The surface covered by this 63-residue minibinder is mostly helical, with loops and the chain's C-terminal tail at its edges. Acidic side chains lie there beside leucines, a phenylalanine and small residues, so both charge and greasy contact are on offer. The target is a bacterial methylated-DNA–protein-cysteine methyltransferase, an enzyme that repairs alkylated DNA by moving the alkyl group onto one of its own cysteines; the sequence shown may be a single domain.

Target sequence: MPYTCTTIASPVGELKLVANGSRLVAILWENDKPNRVRLGPMSEATDNPILLSAARQLQEYFAGTRNRFDLELEFTGTPFQKKVWQALLTIPFGETRSYSQIAEQIGHPSAVRAVGAANGRNPISIIAPCHRVIGASGKLTGFAGGLEAKELLLTLEGGRKGQTGRLEGF

Starting binder sequence: DKKKKKKKKRKIMRLLRLFAYNLKQLFRALRKGGSGDKKDRKKMIIAIIRIIIYLIQLIKLLQ

Structure prediction before any mutation:
Amino acid sequence: MPYTCTTIASPVGELKLVANGSRLVAILWENDKPNRVRLGPMSEATDNPILLSAARQLQEYFAGTRNRFDLELEFTGTPFQKKVWQALLTIPFGETRSYSQIAEQIGHPSAVRAVGAANGRNPISIIAPCHRVIGASGKLTGFAGGLEAKELLLTLEGGRKGQTGRLEGF
Amino acid sequence: DKKKKKKKKRKIMRLLRLFAYNLKQLFRALRKGGSGDKKDRKKMIIAIIRIIIYLIQLIKLLQ
Repeated sequence: MPYTCTTIASPVGELKLVANGSRLVAILWENDKPNRVRLGPMSEATDNPILLSAARQLQEYFAGTRNRFDLELEFTGTPFQKKVWQALLTIPFGETRSYSQIAEQIGHPSAVRAVGAANGRNPISIIAPCHRVIGASGKLTGFAGGLEAKELLLTLEGGRKGQTGRLEGF
Repeated sequence: DKKKKKKKKRKIMRLLRLFAYNLKQLFRALRKGGSGDKKDRKKMIIAIIRIIIYLIQLIKLLQ
């Protein structure tokens, strides 16, 4: 099987990390929706270096000792989806962006709904920080891991900084 | 009023989850502490700081 996986505990529940060879391809939520991220058959691997590195870096992130990830990633999707996911990687730890800001950044300012849809299909959650994209009013909308996970991740990161409004009341 | 109380509960639960996670990391670092490793001491210090931060935030919410 080309995909290998491992599971780690986290403050947002169990996370399934998925690799294709030496590249990380997915992080699945404990109660992830079927077919949100389409993957082939996979086998559990306890010694895959990229899975071990991803697990360590995520544990450091949740413990507050890491703000940036250094991992080889592989995104599979449409060209538009990949533009959105690559734009997510540019959002610094502790900052947020609106969906319209992402749409503008990727050169498709009128495609705000499509950006939202692509954000929800982000295959590599947390590392490609889809939780850092919020509605223009500051409301937390659509998130594959659920609203509670999104709120926890933003709380861990110290709340809002950057170009969007404050996340008061979450 | 019901919305405000529900939102406050979610904040408390979020902080408790983060507190519990950092407490677990502290105990893990303490079990390794006999090695004298600088990385383990750094992890221990960061866990303590995070525990204090979340505890302060919890106290503020309960007032």

All structures and outcomes described here were computed, not measured at the bench, and whether any of these designs binds is unknown.

In the starting model, helix 1 of the binder made most of the interface. Its Arg10 and Arg14 formed salt bridges with target Glu148 and Glu151, and Arg14 also hydrogen-bonded to Thr155 and the backbone of Phe170. Lys7 and Lys11 lay against the target's tail at Gly169, with Lys11 also reaching Phe170. Arg17 and Leu18 contacted Leu152, and Leu18 extended to Thr155 and Leu156. Tyr21 sat among Pro11, Phe62 and Ala63. From helix 2, Ile46 touched Thr65.

## Trial 1: R50I

The change R50I, in binder helix 2, was predicted to be deleterious, so the starting design remained the running best. Arg50 had made only slight contact with target Ala63, Gly64 and Leu156. The isoleucine variant could not be placed reliably on the target, so its own contacts are unknown. Losing a long, charged side chain may have mattered more than those light contacts suggested.

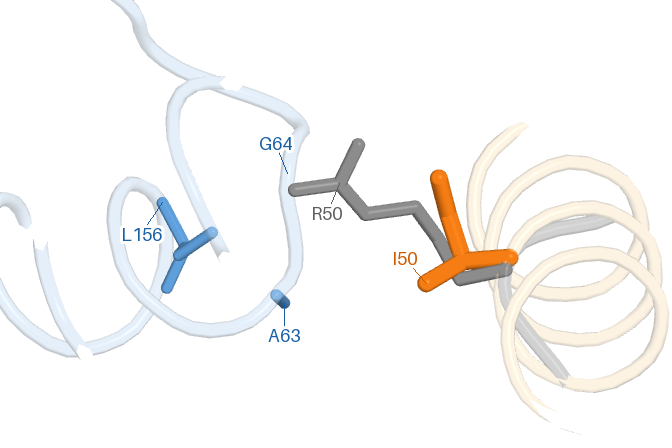
Close-up of R50I near target Ala63, Gly64 and Leu156, with the old side chain gray, the new one orange and target residues blue; the variant is laid onto the earlier design's pose. The close-ups each come from a single predicted structure, whose polar contacts are dashed; the description keeps to bonds found in a majority of the models.

## Trial 2: D1S

At the binder's N-terminal loop, D1S was predicted to be neutral, and the running best stayed the same. Neither Asp1 nor Ser1 held a steady contact with the target, which probably explains the result. Binder Ile46 gained a contact with target Gly64, with no evident benefit.

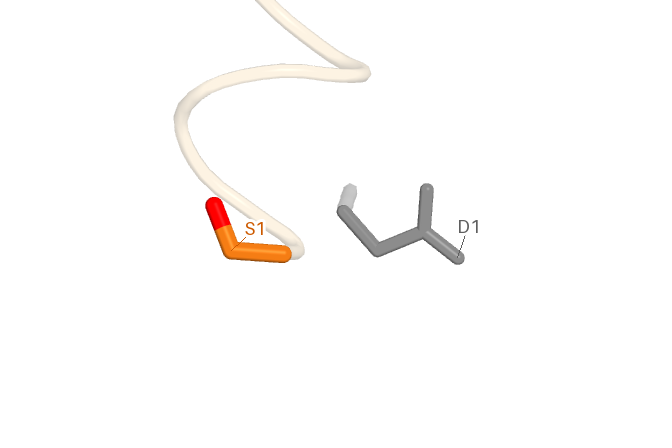
Close-up of D1S at the binder's N-terminus, where no target residue is close enough to be drawn.

## Trial 3: K11Y

K11Y, in helix 1, was predicted to be neutral and was not carried forward. Lys11 had rested on target Gly169 and Phe170 and hydrogen-bonded to the backbone of Phe170. Tyr11 kept contact with Phe170 and added Thr155, but gave up Gly169 and that hydrogen bond; binder Arg14 lost its own bond to the same backbone. Aromatic contact may have offset the lost polar ones.

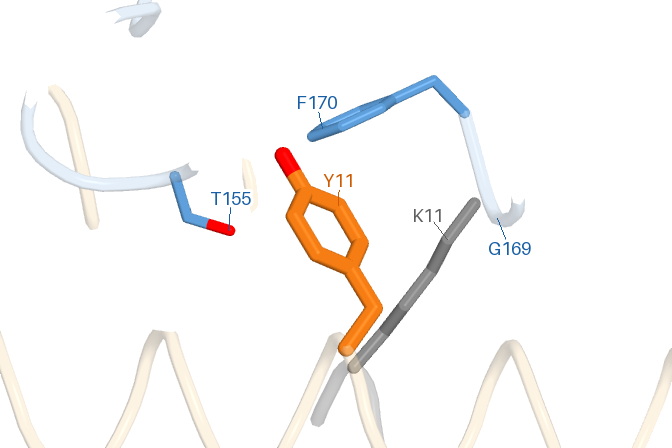
Close-up of K11Y beside target Thr155, Gly169 and Phe170.

## Trial 4: L18E

The helix 1 change L18E was predicted to be deleterious, leaving the running best in place. Leu18 had nestled against target Leu152, Thr155 and Leu156. No dependable pose emerged for the glutamate variant. A likely reason is that a negative charge is poorly suited to a spot lined largely by leucines.

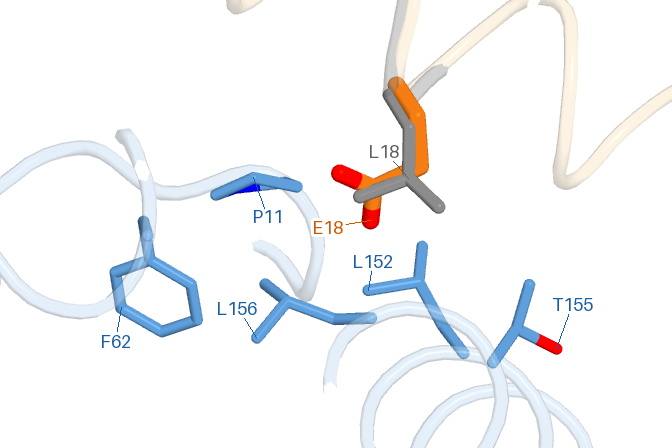
Close-up of L18E near target Pro11, Phe62, Leu152, Thr155 and Leu156, with the variant laid onto the earlier design's pose.

## Trial 5: R17L

R17L, one position earlier in helix 1, was also predicted to be deleterious, and the starting design was retained. Arg17 had lain against target Leu152, a contact that leucine might seem able to keep. The model, however, gave no trustworthy placement for the variant. The loss of positive charge near an acidic surface is a plausible cause.

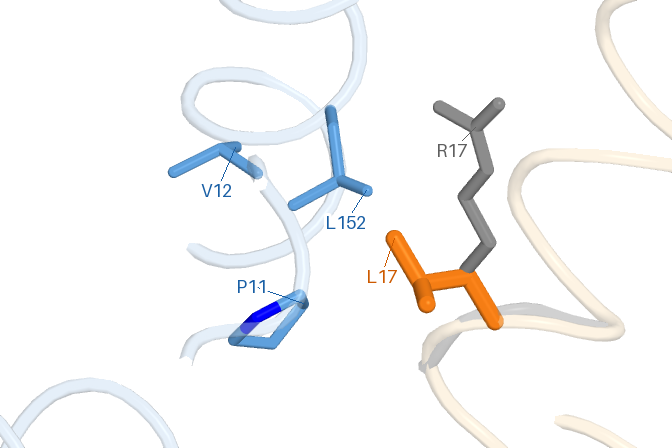
Close-up of R17L near target Pro11, Val12 and Leu152, with the variant laid onto the earlier design's pose.

## Trial 6: I46V

In helix 2, I46V was predicted to be neutral; the running best did not change. Ile46 had touched target Thr65, and Val46 touched both Thr65 and Gly64, while binder Gln25 gained contact with Ala63. The two side chains are both nonpolar and similar in size, which fits the small effect.

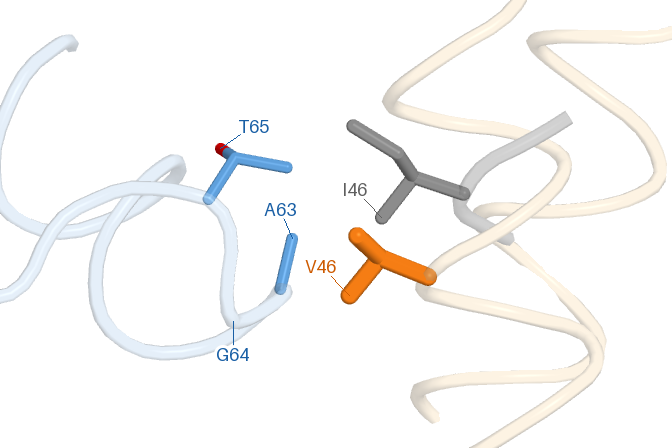
Close-up of I46V beside target Ala63, Gly64 and Thr65.

## Trial 7: R10V

Replacing a helix 1 arginine, R10V was predicted to be deleterious and was set aside. Arg10 had packed along target Glu148 and formed salt bridges with both Glu148 and Glu151. Valine has no charge with which to replace them, the probable reason for the decline. The variant's position on the target was not predicted with confidence.

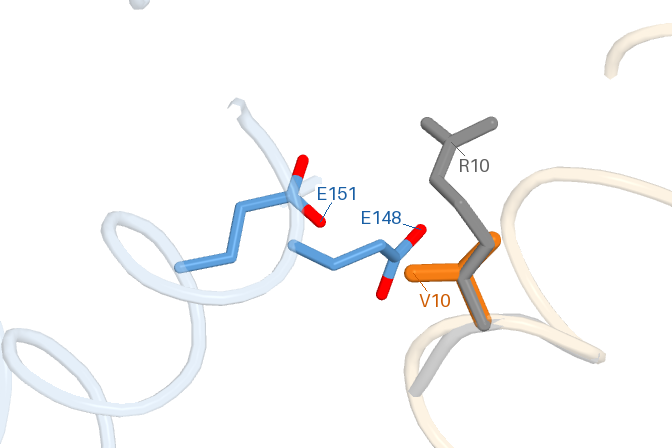
Close-up of R10V near target Glu148 and Glu151, with the variant laid onto the earlier design's pose.

## Trial 8: R17K

R17K was predicted to be beneficial, and it became the running best. Both Arg17 and Lys17 packed against target Leu152, so the listed contacts do not explain the gain. What the change preserved was a long side chain with a positive charge.

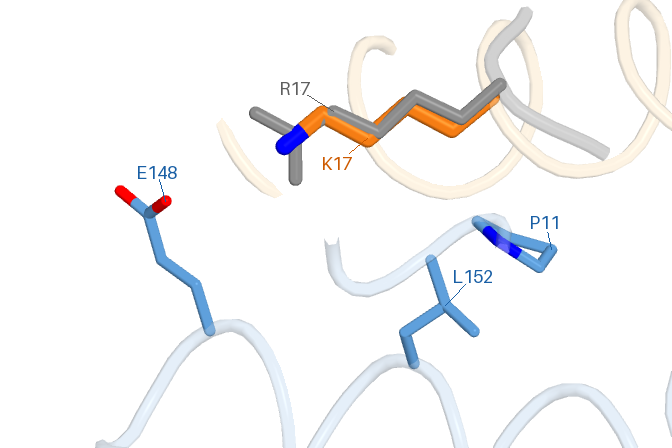
Close-up of R17K near target Pro11, Glu148 and Leu152.

## Trial 9: Y21N

Made on the R17K design, the helix 1 change Y21N was predicted to be strongly deleterious, and the running best was kept. Tyr21 had contacted target Pro11, Phe62 and Ala63 and hydrogen-bonded to the backbone of Gln59. With asparagine there, the complex could no longer be modelled confidently. The smaller, polar side chain lacks the aromatic ring, which probably filled much of this site.

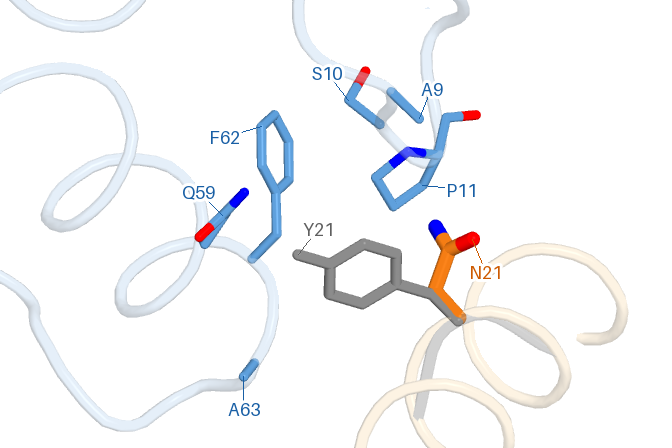
Close-up of Y21N near target Ala9, Ser10, Pro11, Gln59, Phe62 and Ala63, with the variant laid onto the earlier design's pose.

## Trial 10: L15Y

L15Y, in helix 1, was predicted to be beneficial and joined R17K in the running best. Leu15 had only grazed target Thr155, whereas Tyr15 packed against it. Elsewhere, binder Tyr21 gained contact with Ser10, and Leu18 lost its contact with Thr155. The larger aromatic side chain probably gave fuller coverage at this edge.

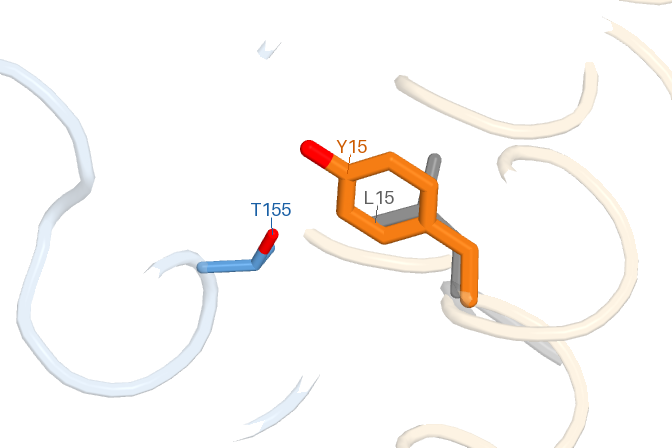
Close-up of L15Y beside target Thr155.

## Trial 11: K17F

Returning to position 17, K17F was predicted to be strongly deleterious, so Lys17 stayed. In the running best, Lys17 packed against target Leu152 and also formed a salt bridge with Glu148. The phenylalanine variant had no reliable pose. As with leucine here, a nonpolar replacement removed the positive charge, which may be what this position needs.

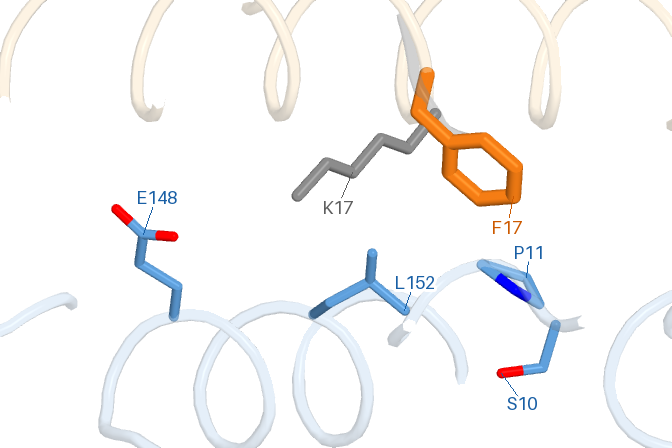
Close-up of K17F near target Ser10, Pro11, Glu148 and Leu152.

## Trial 12: R31A

Near the end of helix 1, R31A was predicted to be neutral, and the running best stood. Neither arginine nor alanine made steady contact with the target at this position, so little effect on the interface would be expected.

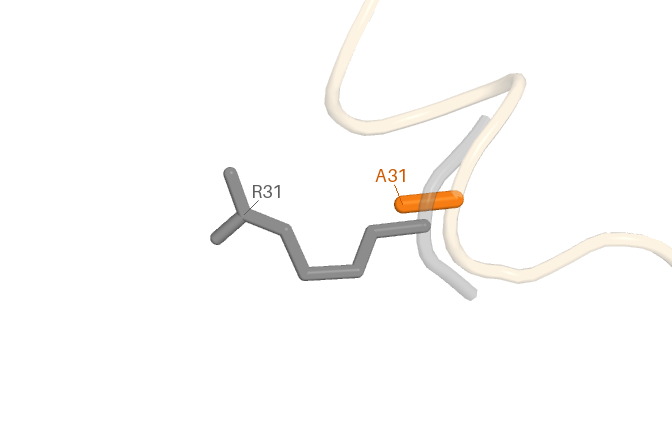
Close-up of R31A near the end of binder helix 1, where no target residue is close enough to be drawn.

## Trial 13: A47I

The helix 2 change A47I was predicted to be beneficial and was added to R17K and L15Y in the running best. Ala47 had no steady target contact; Ile47 came lightly against target Ala63 and Thr65. Binder Arg14 gained contact with Thr155, and Asn22 with Ala63. Greater nonpolar bulk may have helped, though the direct contacts were slight.

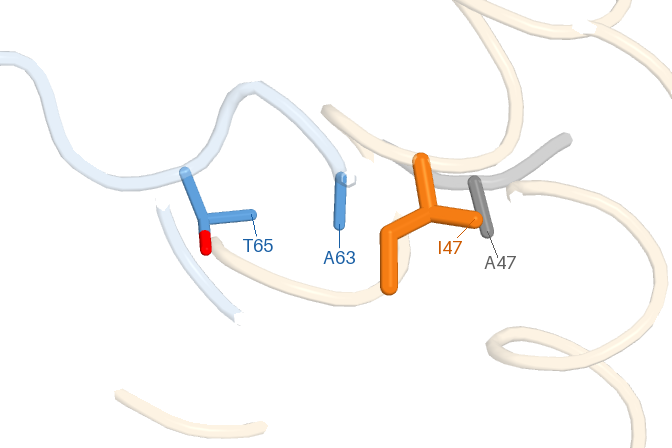
Close-up of A47I near target Ala63 and Thr65.

## Trial 14: M13R

M13R, in helix 1, was predicted to be neutral and was not adopted. Met13 had no steady target contact, while Arg13 formed a salt bridge with target Glu148. At the same time, binder Lys7 moved its contact from Gly169 to Phe170, and Arg14 lost Thr155. The new charge pairing may have been offset by these shifts.

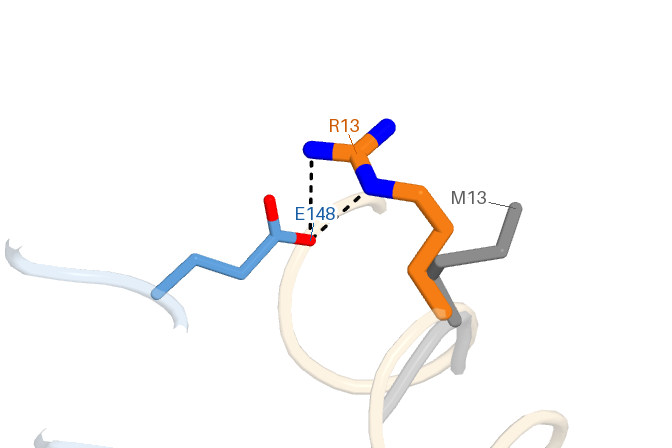
Close-up of M13R beside target Glu148.

## Trial 15: R50N

A second change at position 50, R50N, was predicted to be strongly deleterious, and Arg50 was retained. In the running best, Arg50 hydrogen-bonded to the backbone of target Leu156. The asparagine variant yielded no confident placement. Asparagine is polar but shorter and uncharged, so it may have been unable to stand in for arginine.

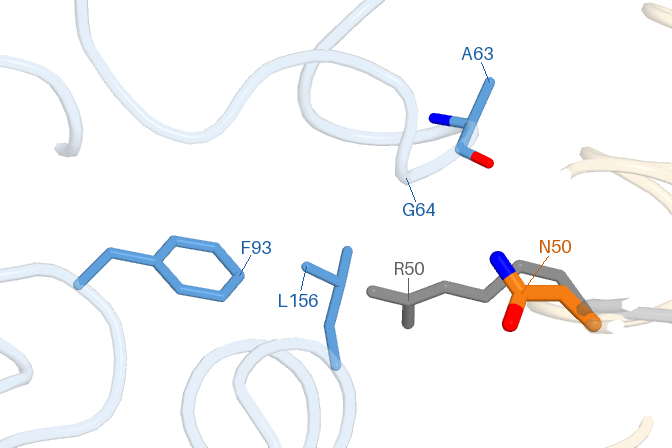
Close-up of R50N near target Ala63, Gly64, Phe93 and Leu156, with the variant laid onto the earlier design's pose.

## Trial 16: Q25I

Q25I, in helix 1, was predicted to be neutral, with no change to the running best. Gln25 had lightly touched target Ala63; Ile25 packed against both Ala63 and Gln59. Binder Tyr21 exchanged Ala63 for Gln59, Arg28 gained a hydrogen bond to Gln59, Arg50 gained contact with Gly64, and Arg14 lost Thr155. These mixed gains and losses did not add up to a predicted advantage.

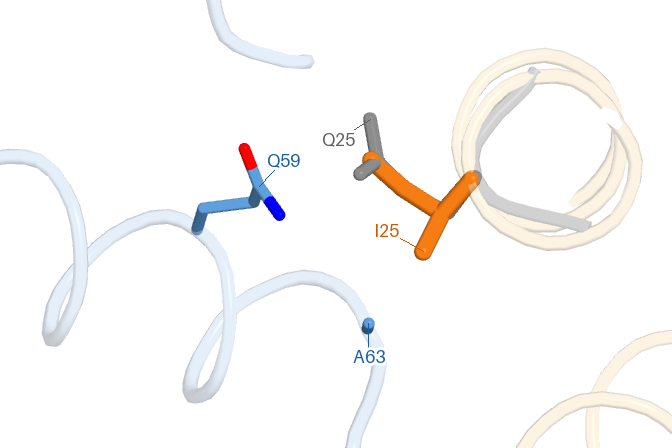
Close-up of Q25I beside target Gln59 and Ala63.

## Trial 17: Q25D

At the same position, Q25D was predicted to be deleterious, and Gln25 remained. Asp25 packed more firmly on target Ala63 than Gln25 had. Binder Leu18 gained Thr155 and Arg50 gained Gly64, while Arg14 lost Thr155. Since isoleucine also contacted Ala63 without harm, the negative charge is a plausible culprit, though the contacts do not prove it.

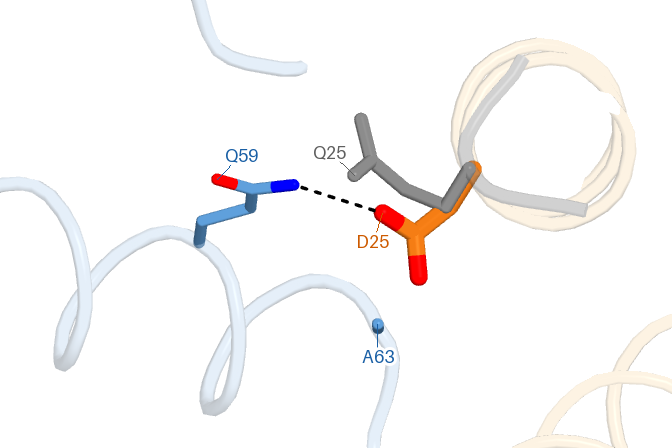
Close-up of Q25D near target Gln59 and Ala63.

## Overall best

The overall best design was the one reached at A47I, carrying R17K, L15Y and A47I. Together, these changes were predicted to be strongly beneficial relative to the start, and the complex was modelled with confidence.

Final binder sequence: DKKKKKKKKRKIMRYLKLFAYNLKQLFRALRKGGSGDKKDRKKMIIIIIRIIIYLIQLIKLLQ

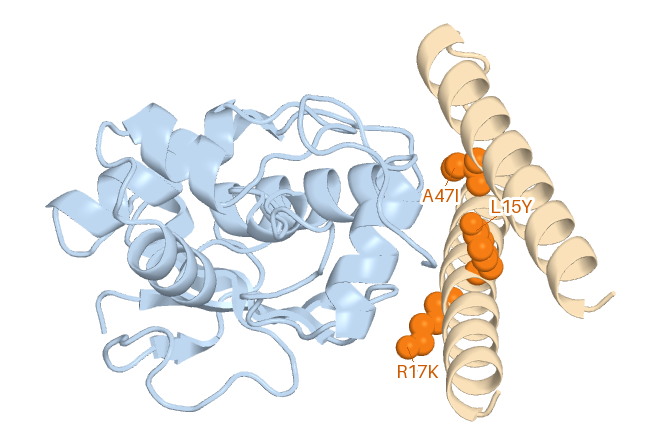
The whole final complex, with the target pale blue, the binder pale orange and the side chains that differ from the start shown as orange spheres.

## What this target wants from a binder

The predictions favored a positively charged helix 1 facing target Glu148 and Glu151. Arg10 should keep its charge, since valine was deleterious there. Position 17 favored lysine over arginine, while leucine and phenylalanine both did poorly. Arg14 held many modelled contacts, including a salt bridge with Glu151, but was never varied.

Between these charges, the predictions favored nonpolar or aromatic side chains where the target is greasy: leucine at 18, against Leu152 and Leu156, and tyrosine at 21, near Pro11, Phe62 and Ala63. Tyrosine at 15 improved on leucine beside Thr155. On helix 2, arginine at 50 outperformed both isoleucine and asparagine, and isoleucine at 47 improved on alanine, although its light contacts leave the reason uncertain.

Positions 1 and 31, away from the target, tolerated the changes tried, as did 11, 13 and 46 nearer the interface. Position 25 accepted isoleucine but not aspartate. The changes to avoid, as far as these predictions go, are acidic side chains at 18 and 25, loss of positive charge at 10, 17 and 50, and loss of the aromatic ring at 21. New contacts alone were no guarantee of a gain: M13R added a salt bridge and was still predicted to be neutral.